# Shaping a minibinder against an Xre/MbcA/ParS-like antitoxin

The surface that this binder covered was made of two helices and a long loop running between them, with hydrophobic side chains lying among charged ones. It belonged to a bacterial protein containing an antitoxin Xre/MbcA/ParS-like toxin-binding domain, and the sequence used may be just one domain of that protein. Every structure and outcome here was computed, and none was measured in an assay.

The target sequence: MPVATEQKVRALADDLRSQRRLAELLGVNPAQVSRWLRGQGIDEVNAARVEVLELVMSQLLRLYPSDLALRWLEGVNPHLGDRRPVDLIRCGRAAEVLDAIAAERTAALV

The starting binder, 76 residues long: MILEEAEKYKKLLEEEFKKRNYPVTVTIEKISPGIYALAIKDIEDPDADEIFVTVGPKGLSDKAIDVVVKRYEELQ

Folding the sequences together gives this model.
Amino acid sequence: MPVATEQKVRALADDLRSQRRLAELLGVNPAQVSRWLRGQGIDEVNAARVEVLELVMSQLLRLYPSDLALRWLEGVNPHLGDRRPVDLIRCGRAAEVLDAIAAERTAALV
Amino acid sequence: MILEEAEKYKKLLEEEFKKRNYPVTVTIEKISPGIYALAIKDIEDPDADEIFVTVGPKGLSDKAIDVVVKRYEELQ
């Protein structure tokens, strides 16, 4: 349990190239991310957010290399009403981001 | 068609940024088949974050130019 959560947090921080970006997406300060990486326990609410973000990243990385995925996450997206995917994730609307990823995946297959 | 939309918005962004004396380059990137993006980078500050905009089949919304300009101003 703690090992699995720690590894998810570490993989996300690596994918995002920044513990600070990960903290911002989760709505916590970077010190909290650092404590999780040192093996301190993660609460249920934040564990659920880590799971959702891991799903988003796994789906996005199937479409794009990590550098492009980061640019996509922080970019203006007209299909999301000119909002940034990171802002939707931060406010609890990751389902819309997953839908946008699925739509781009479908367009790319054509 | 999608490239044509990307070219159109590149020119519109270049015009709007020039009007405001915002020193940027706007580059078109193909990110997957049928999907293009615009990368806007500050010429005078190489450490500044880029602005990335995905251009899908419908192109950009009418408000997208304003959103991009405001994003640049926020990054200053």

In the starting model, the binder's third strand lay along the target loop, where F52 and T54 made backbone hydrogen bonds with target V76. Binder E29 and E50 formed salt bridges with target R71, while the binder's second helix approached target D82 and R84. Both chains had an arginine at position 71, so it pays to watch which is meant.

Each round edited the parent sequence, meaning the best design up to that point, and was judged against it.

## Around the rim of the site

Round 1 made the edit I35R on the binder's second strand, where the isoleucine had rested against target E104 and A107. The variant was predicted to bind better and became the parent sequence. The arginine formed a salt bridge with E104 and still reached A107, although binder L60 lost touch with target P78. The likely gain came from giving an acidic side chain a charged partner in place of a purely hydrophobic neighbor.

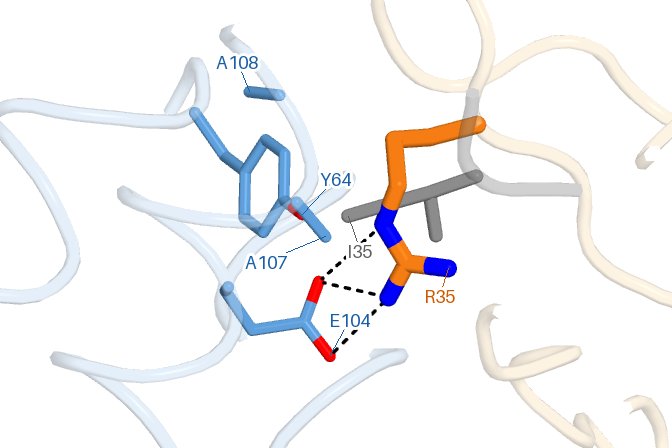
I35R is shown with target Y64, E104, A107 and A108, with the old side chain in gray, the new one in orange and the target's residues in blue. Throughout, dashed lines are the polar contacts of just the one model drawn; some don't hold up in repeat predictions, and the text doesn't count them.

Round 2 tried G56L in a binder loop, at a glycine that only grazed target P78. Predicted binding was reduced, and the edit was dropped. The leucine met target H79 and binder P57 reached target A107, but binder R35 lost its own contact with A107. Perhaps the loop could accommodate leucine only by disturbing its surroundings.

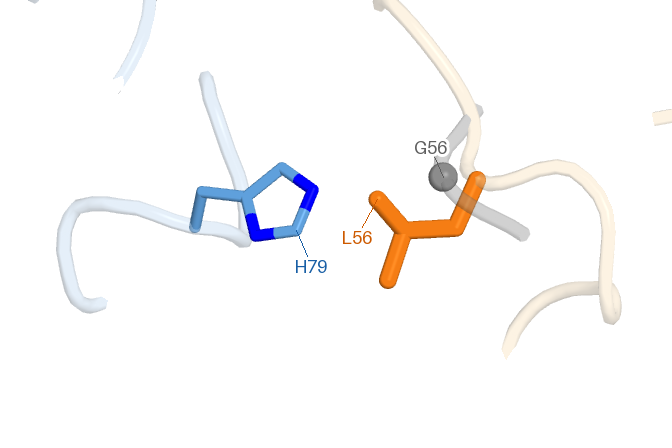
G56L is shown with target H79.

In round 3, E50D shortened a binder loop residue that formed a salt bridge with target R71. This variant was predicted to bind worse and was set aside. The bridge survived, and binder L60 regained target P78, but binder D49 now lay near target E74. Repulsion between those two acids may explain the loss.

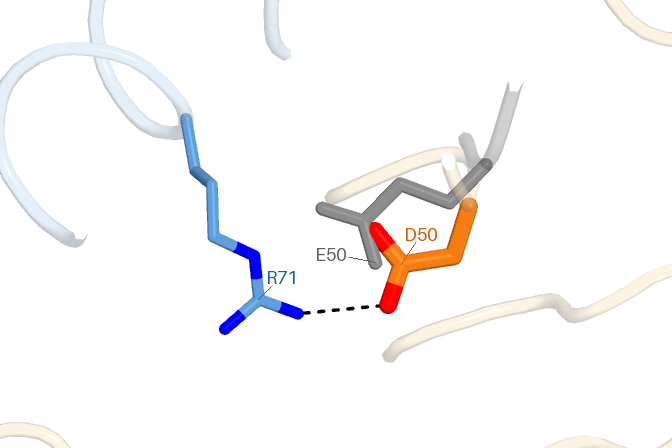
E50D is shown with target R71.

Round 4 brought S61P, replacing a binder loop serine that hydrogen-bonded to target D82. Predicted binding was essentially unchanged, so the parent sequence stayed. The proline sat against target P78 and H79, binder K58 and A64 joined in at that loop, and binder T54 gained a hydrogen bond to target W72. Meanwhile the serine's bond disappeared and binder V67 left target V76 and D82. The gains and losses apparently cancelled.

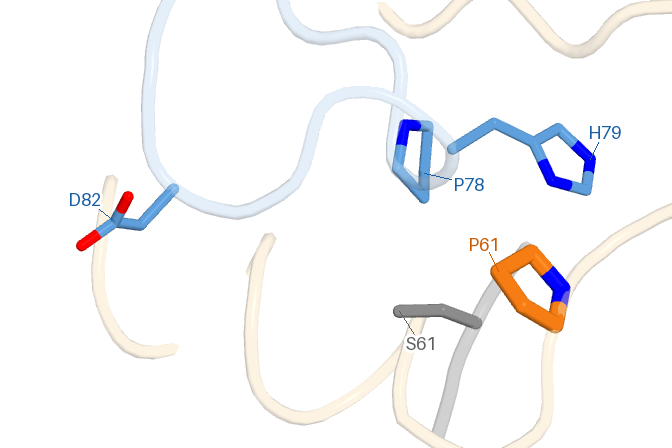
S61P is shown with target P78, H79 and D82.

Round 5 turned to the binder's first strand with E29N, at the other glutamate paired with target R71. The prediction was for worse binding, and the glutamate was kept. Asparagine hardly reached the arginine. Being both shorter and neutral, it could not supply the salt bridge, which was probably the cost.

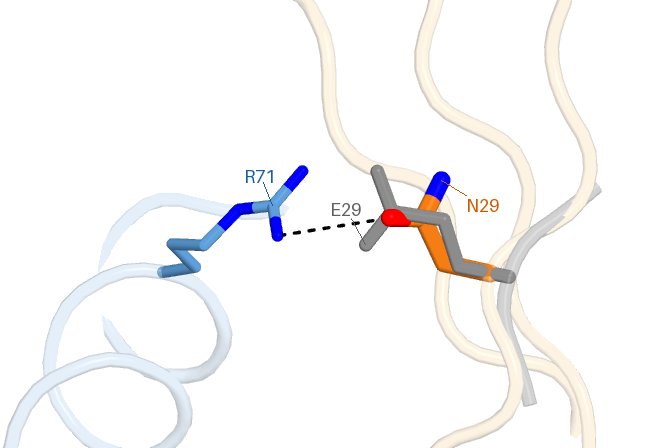
E29N is shown with target R71.

Round 6 combined I31P and A64G. Binder I31, on the first strand, had leaned on target L68, while binder A64, on the second helix, had only brushed target D82. Together the edits reduced predicted binding, and neither was kept. The proline still touched L68, the glycine's backbone hydrogen-bonded to D82, and binder R35 moved from target A107 to target Y64. Proline often disrupts strands and glycine often loosens helices, so either could have been responsible.

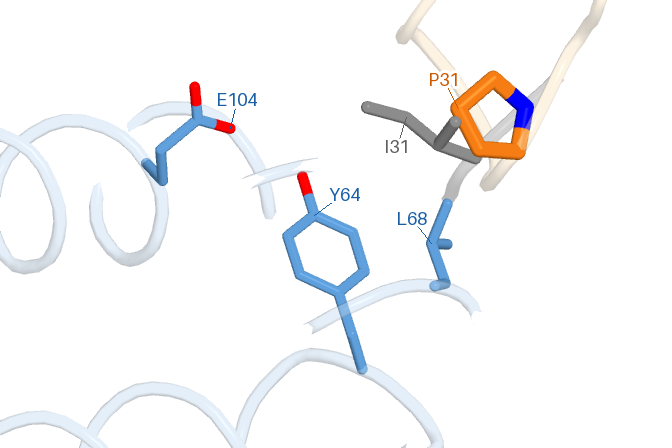
I31P is shown with target Y64, L68 and E104.

## The central strand and its neighbors

Round 7 made F52L on the binder's third strand. The phenylalanine had nestled against target L68, R71 and W72, with its backbone bonded to target V76. The variant was predicted to bind much worse and was discarded. Leucine kept the backbone bond and the contact with target R71, but no longer reached L68 or W72. It seemed that a smaller hydrophobic side chain could not cover the patch that the flat ring had spanned.

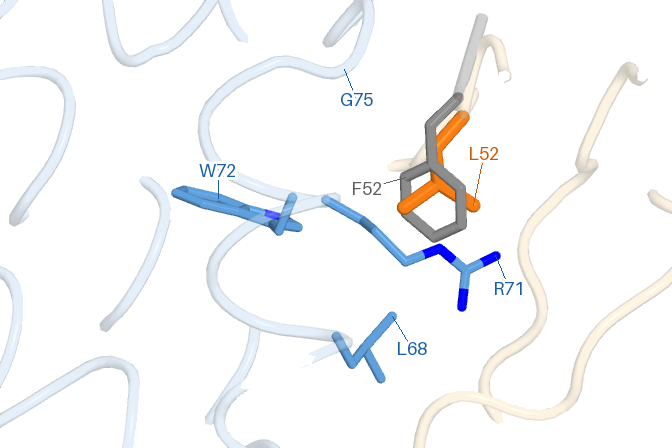
F52L is shown with target L68, R71, W72 and G75.

In round 8, A64K put a lysine on the binder's second helix, where the alanine had been in faint contact with target D82. Predicted binding fell sharply, and the alanine stayed. The lysine lay against target P78 without forming a salt bridge to D82, and binder S61 lost its hydrogen bond to that aspartate. A long side chain may have been hard to fit so close to the target loop.

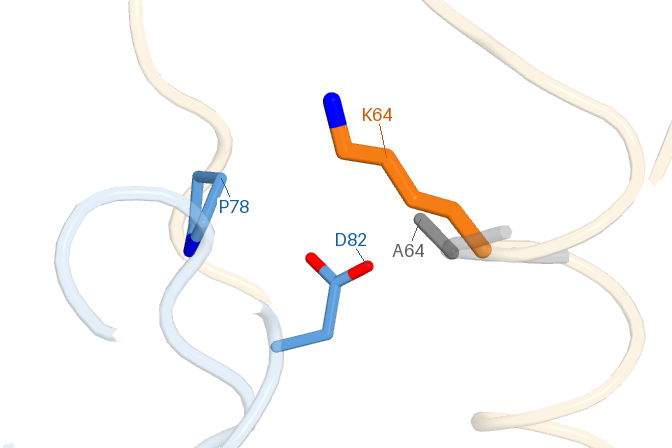
A64K is shown with target P78 and D82.

Round 9 paired E50W with F52E. These replaced the binder glutamate that bridged to target R71 and the binder ring that covered target L68, R71 and W72 beside the backbone link to V76. The pair was predicted to bind far worse and went no further. The binder could not be placed reliably, so there were no new contacts to read. Losing a salt bridge and putting a charge on a hydrophobic patch were both plausible causes, but this round could not separate them.

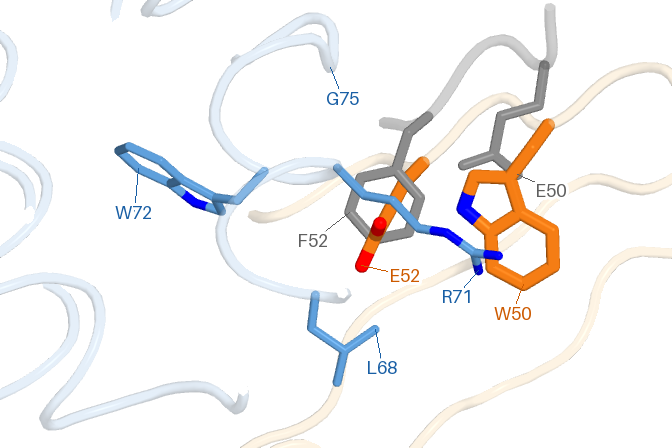
F52E and E50W are shown with target L68, R71, W72 and G75.

Round 10 introduced F52W and A64F, enlarging both the binder ring on target L68, R71 and W72 and the binder alanine at the edge of target D82. Predicted binding was greatly reduced, and the parent sequence stood. Tryptophan touched the same patch, and the new phenylalanine met target P78. However, the hydrogen bonds from binder F52 and T54 to target V76 were gone, as was that from binder S61 to D82. The added bulk may have pried the chains apart, though neither edit could be blamed individually.

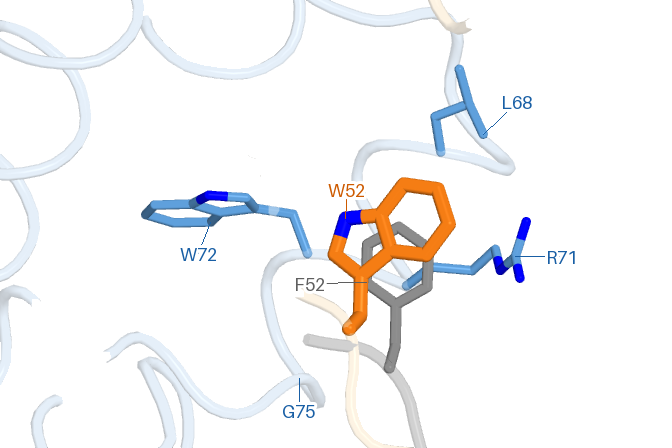
F52W is shown with target L68, R71, W72 and G75.

Round 11 tested F52Y, adding just a hydroxyl to the binder ring that lay on target L68, R71 and W72. This was predicted to bind worse, and phenylalanine remained. Tyrosine preserved those contacts and the backbone bond with target V76, and binder P57 gained target A107, so the contacts did not explain the result. One possibility was that the hydroxyl became partly buried without a partner.

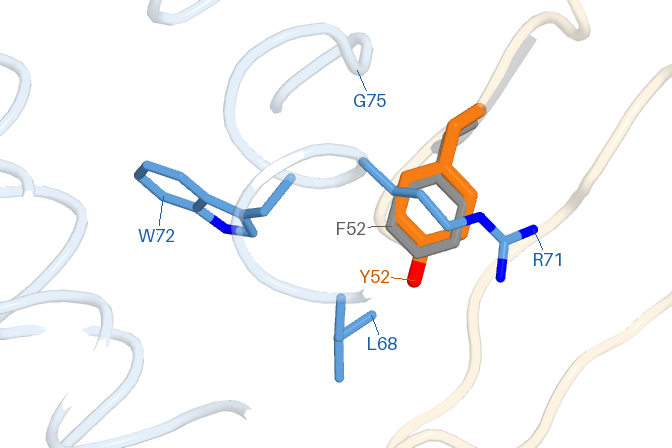
F52Y is shown with target L68, R71, W72 and G75.

With E29R, round 12 reversed the charge of the first-strand glutamate that paired with target R71. Much worse binding was predicted, and the edit was rejected. No dependable arrangement of the complex emerged. Taken with round 5, this suggested that removing the negative charge was costly and that facing the target's arginine with another arginine was costlier still.

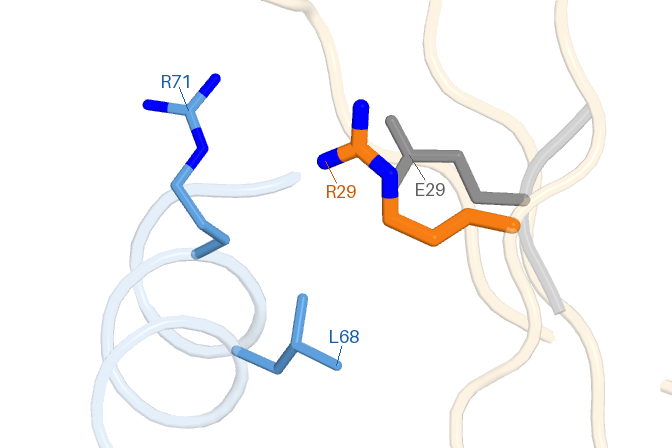
E29R is shown with target L68 and R71.

Round 13 joined E29D to V53E. Binder E29 had bridged to target R71, and binder V53, on the third strand, had rested on target V76. Predicted binding dropped steeply, and both edits were abandoned. The model gave no trustworthy position for the binder. Aspartate might have been too short for the bridge, or glutamate unwelcome beside the target's valine, but neither was tested alone.

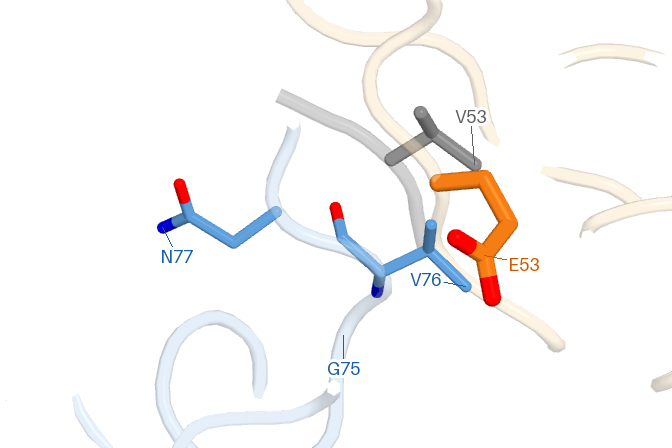
V53E, with the variant laid onto the parent sequence's pose, is shown with target G75, V76 and N77.

## The flanks of the sheet and the second helix

Round 14 made R35K, at the binder arginine that bridged to target E104 and touched A107. The lysine variant was predicted to bind worse, so arginine was retained. The salt bridge persisted, but the A107 contact was lost. Charge was apparently only part of the story, since arginine's longer, flat-ended side chain could also lie across the neighboring helix surface.

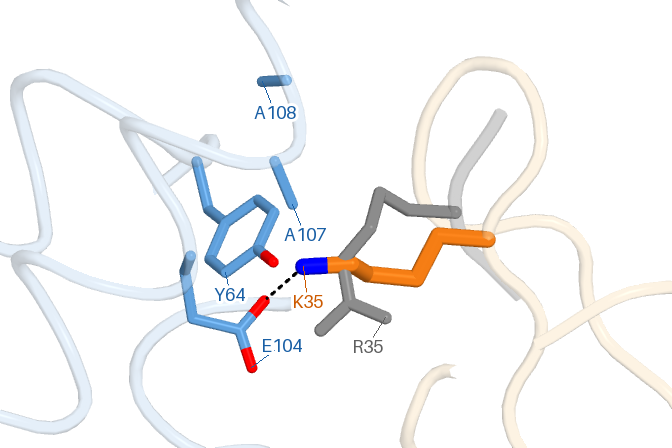
R35K is shown with target Y64, E104, A107 and A108.

Round 15 tried A64R, again at the binder alanine that just skimmed target D82. Predicted binding was reduced, and the edit was not carried forward. The arginine did lie against D82 and form a salt bridge with it, so the contacts alone did not account for the loss. That bridge may have made it less harmful than lysine without repaying the cost of fitting in a long side chain.

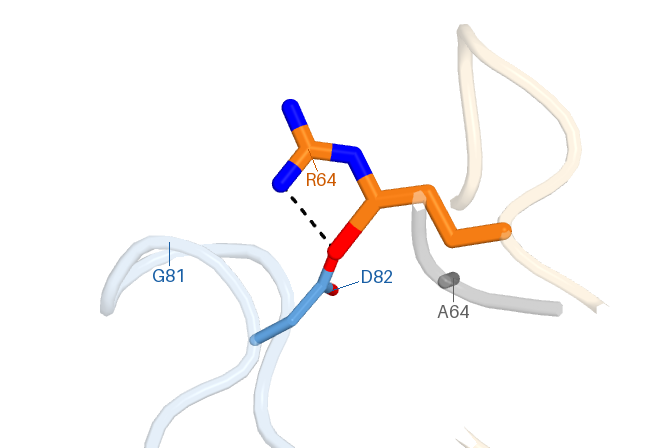
A64R is shown with target G81 and D82.

Round 16 changed the binder's second helix with A64V and R71W. The alanine had scarcely touched target D82, and the binder's own R71 had sat near the like-charged target R84. The combination was predicted to bind worse and was left behind. Valine met target P78 and tryptophan lay against target V76 and R84, but the binder shifted and its V67 lost target D82. That displacement may have outweighed any relief from repulsion, with each edit's share unknown.

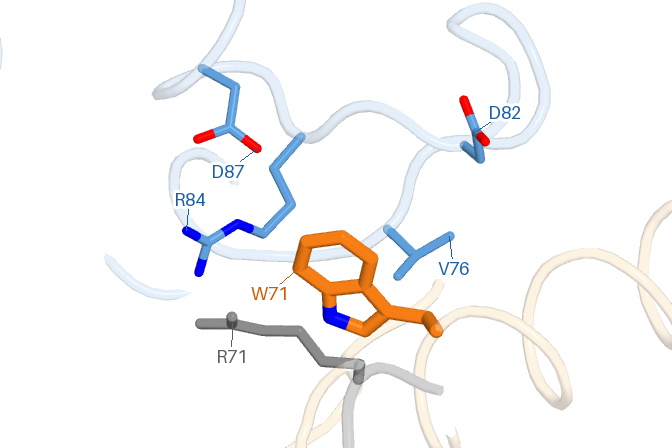
Binder R71W is shown with target V76, D82, R84 and D87.

In round 17, A64S added a hydroxyl to the binder alanine that lay on the fringe of target D82. Predicted binding was improved, and this variant became the parent sequence. The serine hydrogen-bonded to D82, while binder S61 gave up its bond to the same residue. The helix position may have offered the better geometry, and serine could use it with very little added bulk.

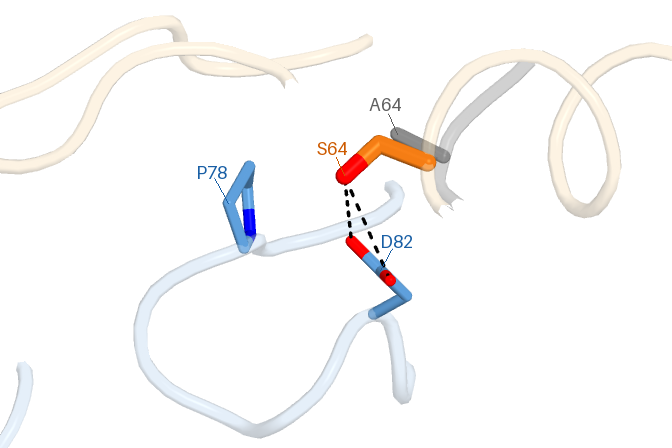
A64S is shown with target P78 and D82.

Round 18 combined I31L and G56P. Binder I31 had lain against target Y64 and L68, and binder G56, in this parent sequence, had only grazed target E104. The pair was predicted to bind much better, and both edits were carried forward. Leucine kept the contacts with Y64 and L68, and proline settled against target P78. Binder E29 also drew in against target R71, and binder F52 reached target G75. A better-fitting leucine, a stiffer loop or both could have seated the sheet more snugly, and no variant isolated either edit.

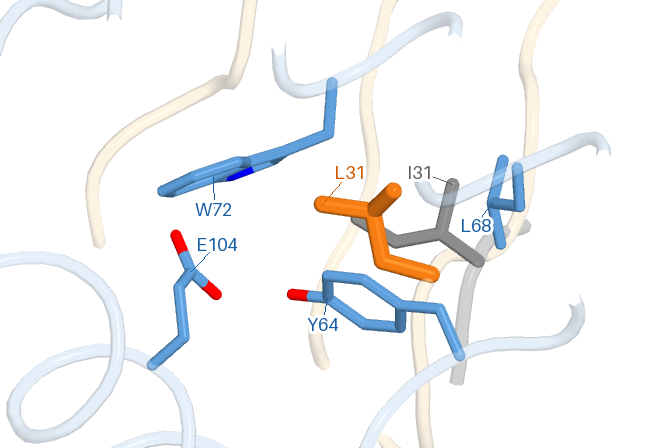
I31L is shown with target Y64, L68, W72 and E104.

Round 19 applied L31E and S64Y, replacing the binder leucine on target Y64 and L68 and the binder serine bonded to target D82. Predicted binding was far weaker, and the parent sequence was kept. The complex could not be modelled with confidence. A charge against a hydrophobic patch and a large ring at a position that had favored serine were both reasonable suspects.

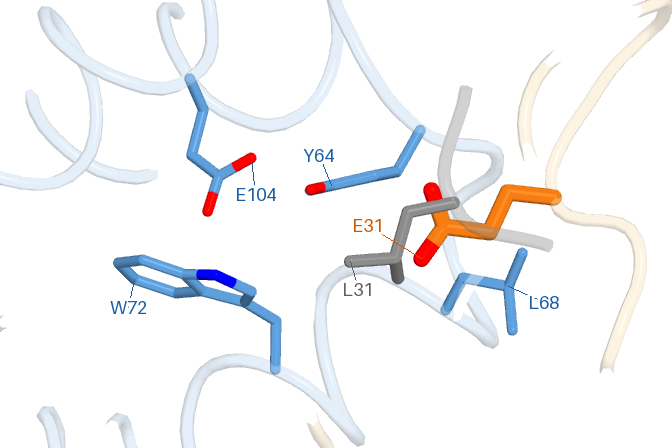
L31E is shown with target Y64, L68, W72 and E104.

## The interface as a whole

The best design overall came from round 18 and carried I31L, I35R, G56P and A64S. It was predicted to bind far better than the starting binder, and its interface was modelled with confidence.

Its sequence: MILEEAEKYKKLLEEEFKKRNYPVTVTIEKLSPGRYALAIKDIEDPDADEIFVTVPPKGLSDKSIDVVVKRYEELQ

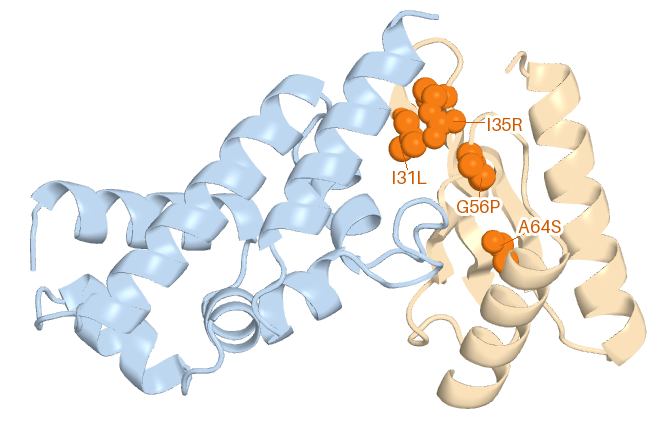
The whole final complex is shown with the target in pale blue, the binder in pale orange and the side chains that differ from the start as orange spheres.

At the center, the predictions favored phenylalanine at binder position 52, covering target L68, R71, W72 and G75, with the backbones of binder 52 and 54 bonded to target V76. The best model surrounded this with nonpolar side chains: binder L31 on target Y64 and L68, binder V53 on target V76 and P78, and binder P56 on P78. The evidence for that leucine and proline applied to them as a pair.

Around the center, the predictions favored glutamates at binder 29 and 50 for target R71, and arginine at binder 35 to pair with target E104 while lying across A107 and A108. Target D82 was best served by a small hydrogen-bond donor, serine, at binder 64, joined in the final model by a salt bridge from binder K63 and a contact from binder V67.

The predictions argued against replacing binder F52, even with close relatives, against removing or reversing the charge at binder 29, and against long or bulky side chains at binder 64. Acids at binder 31, 52 or 53 also looked risky, though they were only seen in combined edits. Above all, the models favored side chains that suited their patch in both chemistry and size while leaving the strand's pairing with the target loop intact.